Client: My target is a BON domain protein from Pirellulaceae: MALGNRIPDKTLLKNVQSRLSKKCSSSPKVSGDVRSGEVTLNGTIKNEVERKQILRAVSSVEGISRVIDRIKVEVRPKTA

My starting nanobody is: QWQLVESGGGLVQAGGSLRLSCTASGRITNVYGAGWYRQTAGNEREWVAFIDKDGDTDYADSVKGRFTISRDNAKNTVYLQMNSLKPEDTAVYYCARVLKADDSNVLEKYWGQGTPVTVSS

Folding the sequences together gives this model.
């Protein structure tokens, strides 16, 4: 159930970007788009540990109802 | 459908302590994390504390050192221990759970009904 006051998408976007910058600075190629309280995450990461950090950081942001994870992991060449 | 039930709110004098509980009324799976938020009249809800599935915690600066989030997975319960309470901590406190939906790439946040906390001077 949605709670009383809705946070405008512009404010949510600012808060998501700030949280990513503060908590996920090692993942500079990830961005979030916000619409109607839902965040869609796009971009690339080096490994799945980064995904965990990003999802934790974004899911805690006030006003976010859903997080849609479209982040891709960079393909690394096999080590010979 | 399961629901989140908060308890432990009430009236307390400044300097006192309260422990809030948030229990899921049924079995829940795919828990990604849980958090506490609070709201005063006329203001946007503010984040207070978060605990992820691995037990790592984070806190808003205004409550660091005074509040502790914890959980008991066997009881499906998340707690907020609030110490050294101040009048500015007066708010309705809401818990939330973040779950991973069936498609695995979607996290959804579910809210409790809120429990009021009043800290008198």

How does it sit?

Consultant: All structures and outcomes here are computer predictions, with binding judged from the modelled interface rather than measured. Numbering is sequential along each chain, not by an antibody scheme.

CDR3 runs alongside a target strand, with N105, L107 and K109 pairing backbones with target D69, V67 and S65. Y32, F50 and V98 rest against a target helix, while CDR2 aspartates form salt bridges with target K23, K52 and R56. This design is the current lead.

Client: What do Y32L, L107V and K109S do in the first round?

Consultant: Predicted affinity falls sharply. In the lead, Y32 and L107 lie against target L55, and K109 hydrogen-bonds to the backbone of target S59 and V61. Smaller side chains may cover this patch poorly, but the variant cannot be placed reliably.

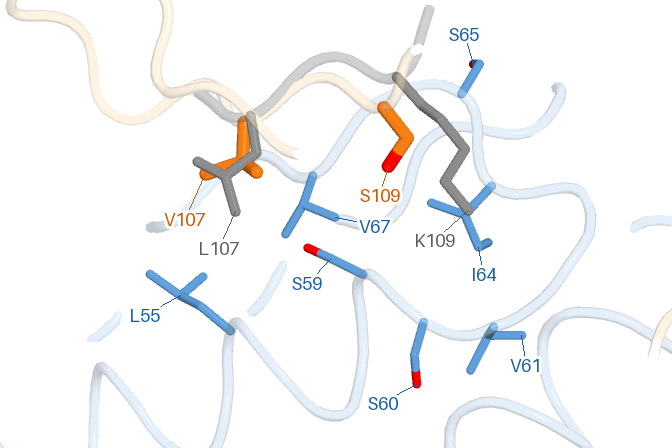
L107V and K109S near target L55, S59 and V67, with old side chains gray, new ones orange and target residues blue. Dashes in these pictures mark polar contacts in a single prediction; the text follows the consensus of the predictions, so the two can differ.

Client: What about V98F alone?

Consultant: It scores below the current lead. V98 sits against target S59. Phenylalanine may be hard to fit among these neighbours, though its position is too uncertain to tell.

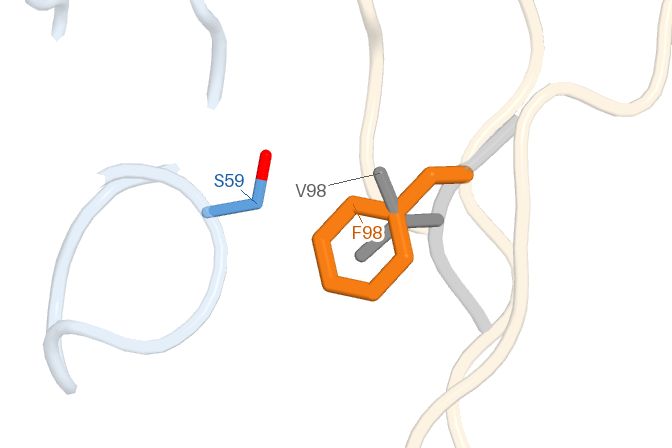
V98F beside target S59.

Client: And V98T, D102Y and K109R?

Consultant: Together they are predicted to be strongly deleterious. V98 and K109 both meet target S59, whereas D102 has no stable partner. No dependable binding geometry emerges, so the cause stays open.

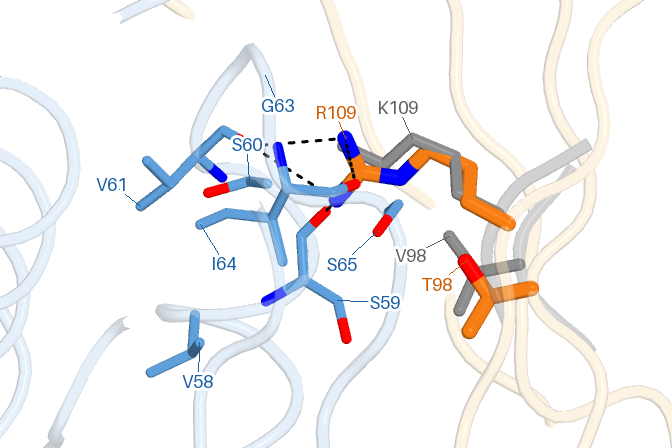
K109R and V98T near target S59, V61 and S65.

Client: How do F50H, D56E and V98K fare?

Consultant: They are expected to reduce affinity greatly. F50 lies against target R56 and S60, D56 pairs with that arginine, and V98 meets target S59. The new arrangement is unresolved, but lysine could be unwelcome beside such a positively charged helix.

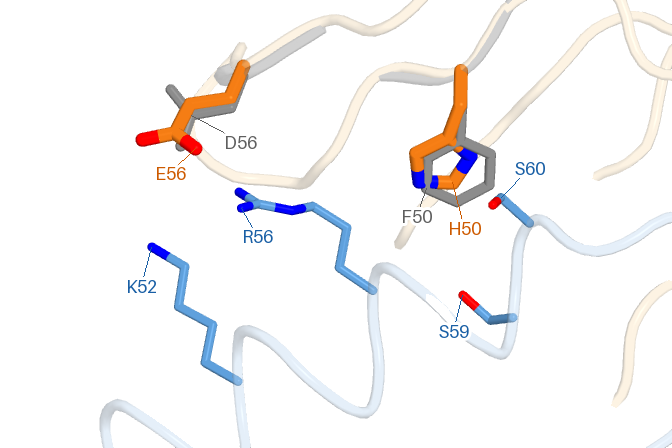
F50H and D56E near target R56 and S60, with the variant laid onto the earlier design's pose.

Client: Does L107I matter?

Consultant: It scores far below the lead. L107 nestles against target L55 and V67. Isoleucine branches closer to the backbone and may fit this setting badly, although there are no trustworthy new contacts to confirm that.

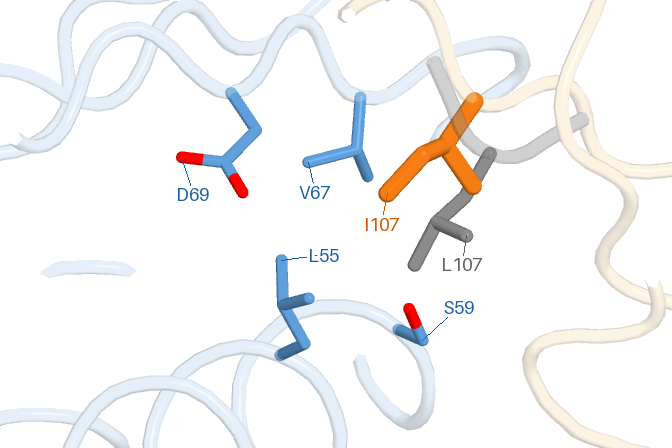
L107I near target L55 and V67.

Client: What happens with D52W?

Consultant: Predicted affinity rises substantially, making this the current lead. D52 forms a salt bridge with target R56; tryptophan lies against that arginine, and binder D54 takes over the bridge. A broad aromatic ring suits arginine's flat, charged group, which plausibly outweighs losses such as Y32's hydrogen bond to the target K52 backbone.

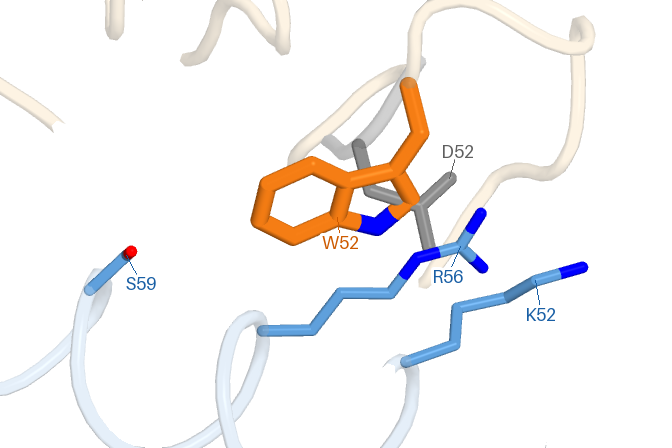
D52W near target K52 and R56.

Client: From there, what about A34V, W52E and N105F?

Consultant: Predicted affinity drops steeply. A34 has no consistent contact, W52 covers target R56, and N105 bonds to target D69. Losing the tryptophan is a reasonable suspect, but the mutations come together and the variant's placement is uncertain.

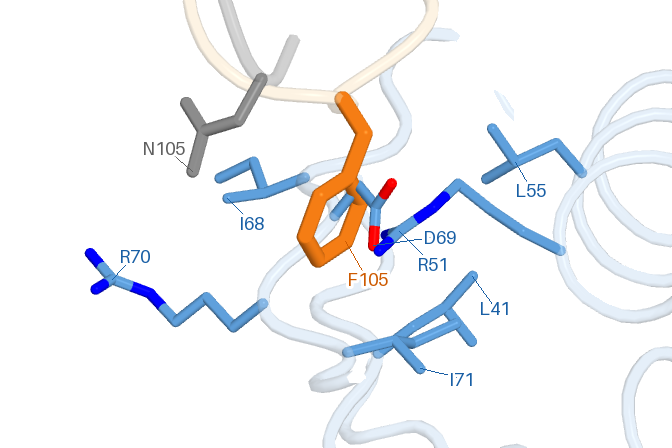
N105F near target I68, D69 and R70, with the variant overlaid on the earlier design's pose.

Client: And V98F, L107I and K109I together?

Consultant: They are expected to enhance affinity greatly, and all three join W52 in the current lead. F98 reaches target L55 as well as S59, while I107 keeps leucine's contacts. I109 gives up lysine's hydrogen bonds to target S59 and V61, but rests against S59 and S65 and preserves the backbone pairing.

The nanobody shifts: E44 gains a salt bridge with target R19, while D54 and D56 lose theirs with target R56. V98F and L107I each score below the starting design alone, so context evidently matters. The three may form a joint hydrophobic surface, and W52 may contribute too.

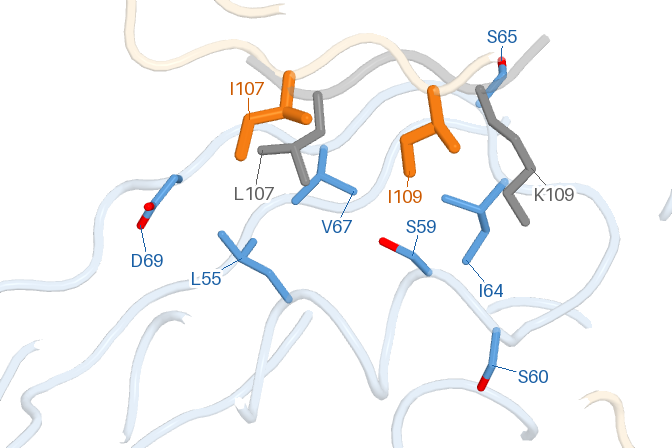
K109I and L107I near target L55, S59, S65 and V67.

Client: What does a round with F98L, N105F and V106T give?

Consultant: It scores below the lead. L98 loses target L55 and only grazes S59. F105 lies against target I68 and keeps the backbone pairing with D69, but loses asparagine's additional hydrogen bond. T106 stays peripheral, like valine. Either loss could be responsible.

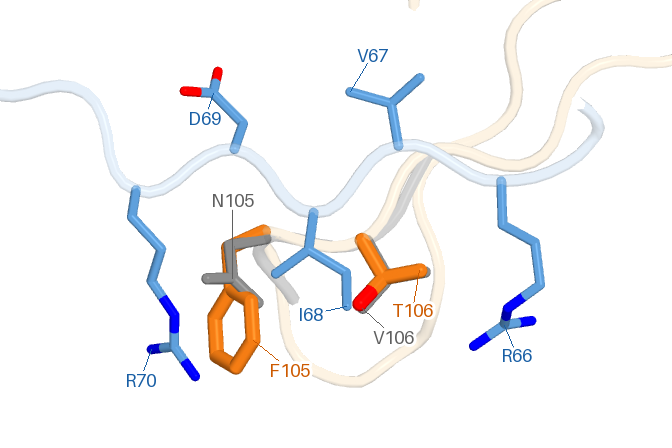
N105F and V106T along target R66 to R70.

Client: How about W52K?

Consultant: This mutation is predicted to be highly deleterious. Tryptophan now spans target K52 and R56, whereas lysine finds no lasting contact, probably because like charges repel. Nearby, binder F50 and Y37 let go of target R56, and D54 loses its salt bridge.

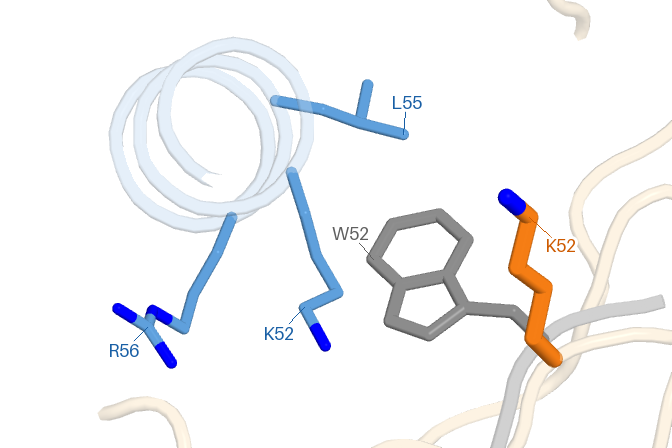
Binder W52K near target K52, L55 and R56.

Client: And D58A?

Consultant: Predicted affinity falls a long way. In the current lead, D58 forms a salt bridge with target R56, which alanine hardly reaches. Contacts with target R19 and L55 also drop away, suggesting that this charge pair steadies the whole orientation.

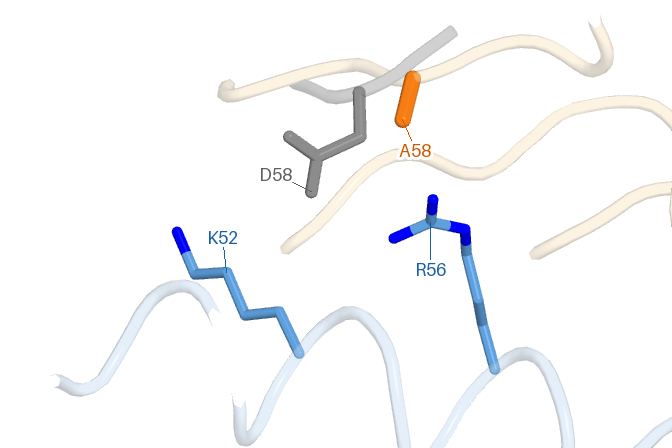
D58A near target K52 and R56.

Client: What does E108Q do?

Consultant: It is predicted to be roughly neutral, so the lead keeps E108. A salt bridge with target R66 gives way to a hydrogen bond with the target S65 backbone. Either the bridge adds little or the new bond compensates.

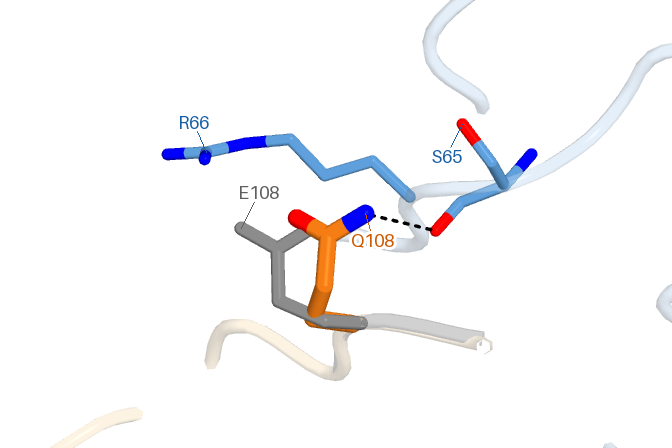
E108Q beside target S65 and R66.

Client: And V106L?

Consultant: Predicted affinity holds about level, and V106 stays. Valine skims target R66, V67 and I68. The longer leucine settles against R66, but binder N105 loses a hydrogen bond to target D69, perhaps cancelling the gain.

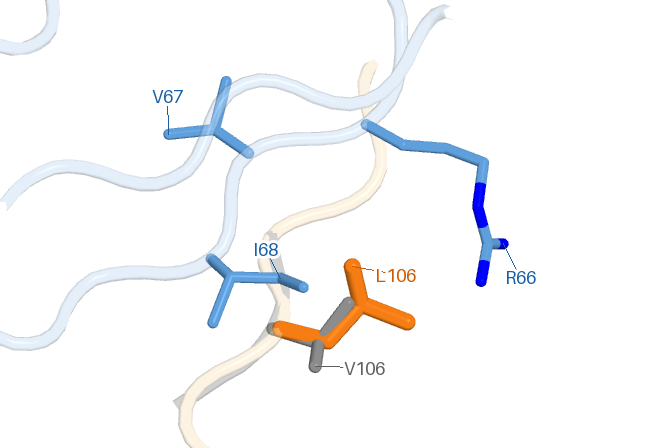
V106L beside target R66, V67 and I68.

Client: What about D56Y, D58W and N105K?

Consultant: These are expected to reduce affinity. The aspartates' salt bridges with target K52 and R56 disappear. W58 lies against target K23, R56 and A57, Y56 makes little contact, and K105 retains its backbone pairing. The nanobody shifts, and the added packing apparently fails to repay the lost interactions.

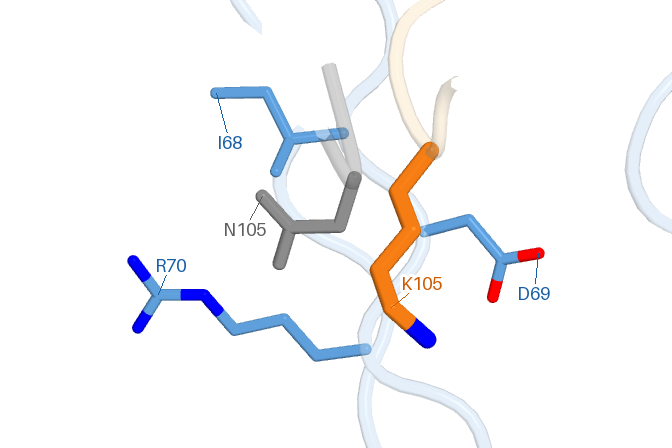
N105K near target I68, D69 and R70.

Client: How do F50E, N105Y and E108A compare?

Consultant: They score far below the lead. E50 adds a salt bridge with target R56, but W52 and Y37 lose that residue. Y105 trades a hydrogen bond to target D69 for contact with R70, and A108 cannot bridge to target R66. A new charge pair may cost more than it brings, though no mutation is isolated here.

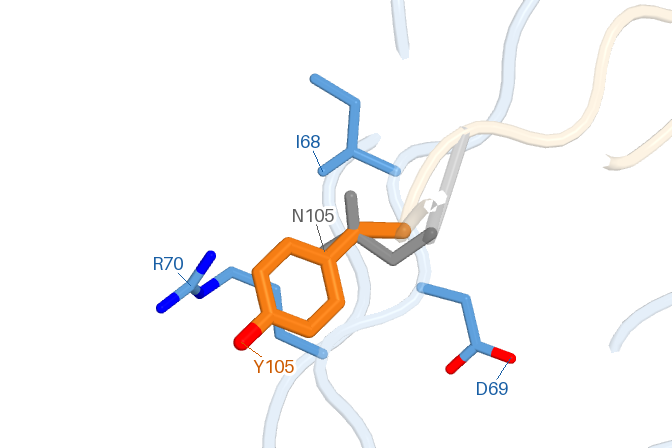
N105Y near target I68, D69 and R70.

Client: What follows from Y32L, D54N and F98A?

Consultant: A large fall in predicted affinity. Y32 and F98 both cover target L55, and D54 pairs with target K52; none of their replacements holds a contact. Binder I109 also loses its packing against target S65. Reduced bulk and lost charge could both matter.

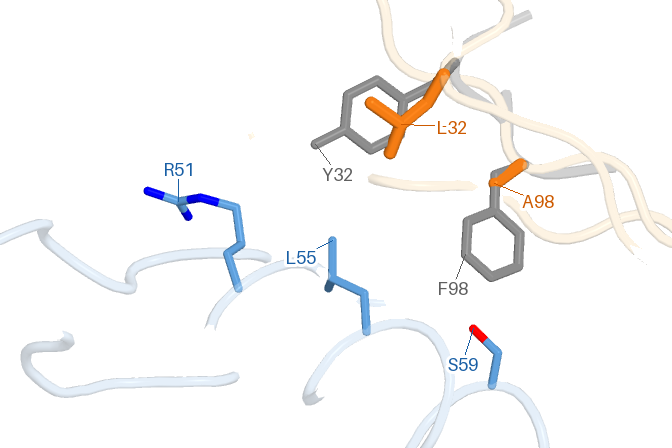
F98A and Y32L near target R51, L55 and S59.

Client: And Y32G, N105V and I107T?

Consultant: The set is predicted to be severely deleterious. Backbone pairing with target V67 and D69 survives, but positions 32 and 107 both release target L55, and V105 lacks asparagine's side-chain contacts. Strand pairing alone seems insufficient.

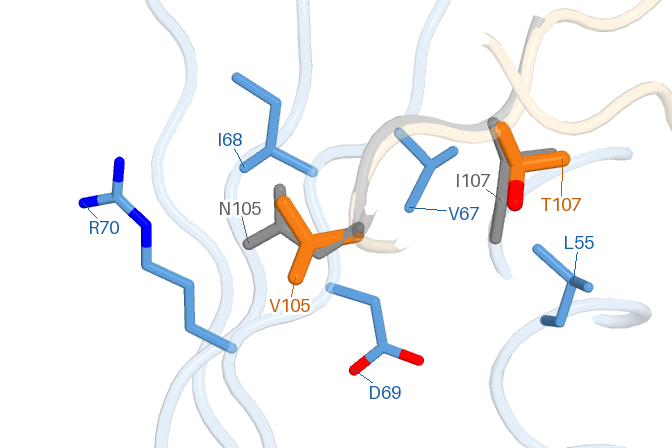
N105V and I107T near target L55, V67 and D69.

Client: What about F98N, V106W and I107Y?

Consultant: Predicted affinity falls heavily. W106 gains packing against target R66 and I68, and Y107 adds a hydrogen bond to target D69. However, N98 hydrogen-bonds to target S59 while abandoning L55, and I109 loosens against target S65. The new contacts probably cannot replace the hydrophobic fit.

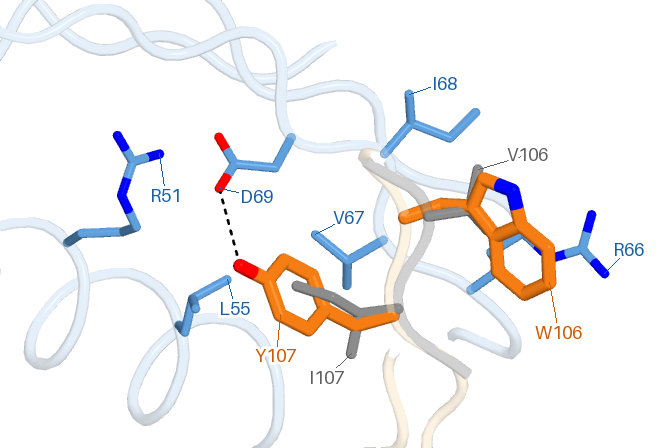
I107Y and V106W near target L55, R66, I68 and D69.

Client: Which design comes out best overall?

Consultant: The one carrying D52W, V98F, L107I and K109I, which scores far above the start and has a confidently predicted interface: QWQLVESGGGLVQAGGSLRLSCTASGRITNVYGAGWYRQTAGNEREWVAFIWKDGDTDYADSVKGRFTISRDNAKNTVYLQMNSLKPEDTAVYYCARFLKADDSNVIEIYWGQGTPVTVSS

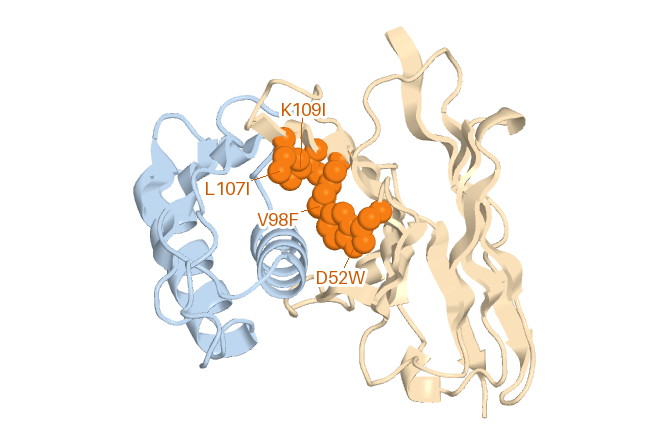
The final complex, with the target pale blue, the binder pale orange and side chains that differ from the start as orange spheres.

Client: What does this target want from a binder?

Consultant: The predictions favor an aromatic and acidic CDR2 facing target K52 and R56. Single mutations support tryptophan at binder position 52 and aspartate at 58; the evidence for keeping F50, D54 and D56 comes only from combinations.

They also favor hydrophobic cover over target L55 and S59 from binder Y32, F98, I107 and I109, with the last three taken as a set. CDR3 should keep its backbone pairing with target S65, V67 and D69, while binder positions 106 and 108 tolerate conservative changes.

They disfavor positive charge at binder position 52, removing the acid at 58, and combinations that put small or polar side chains over the target's hydrophobic patch.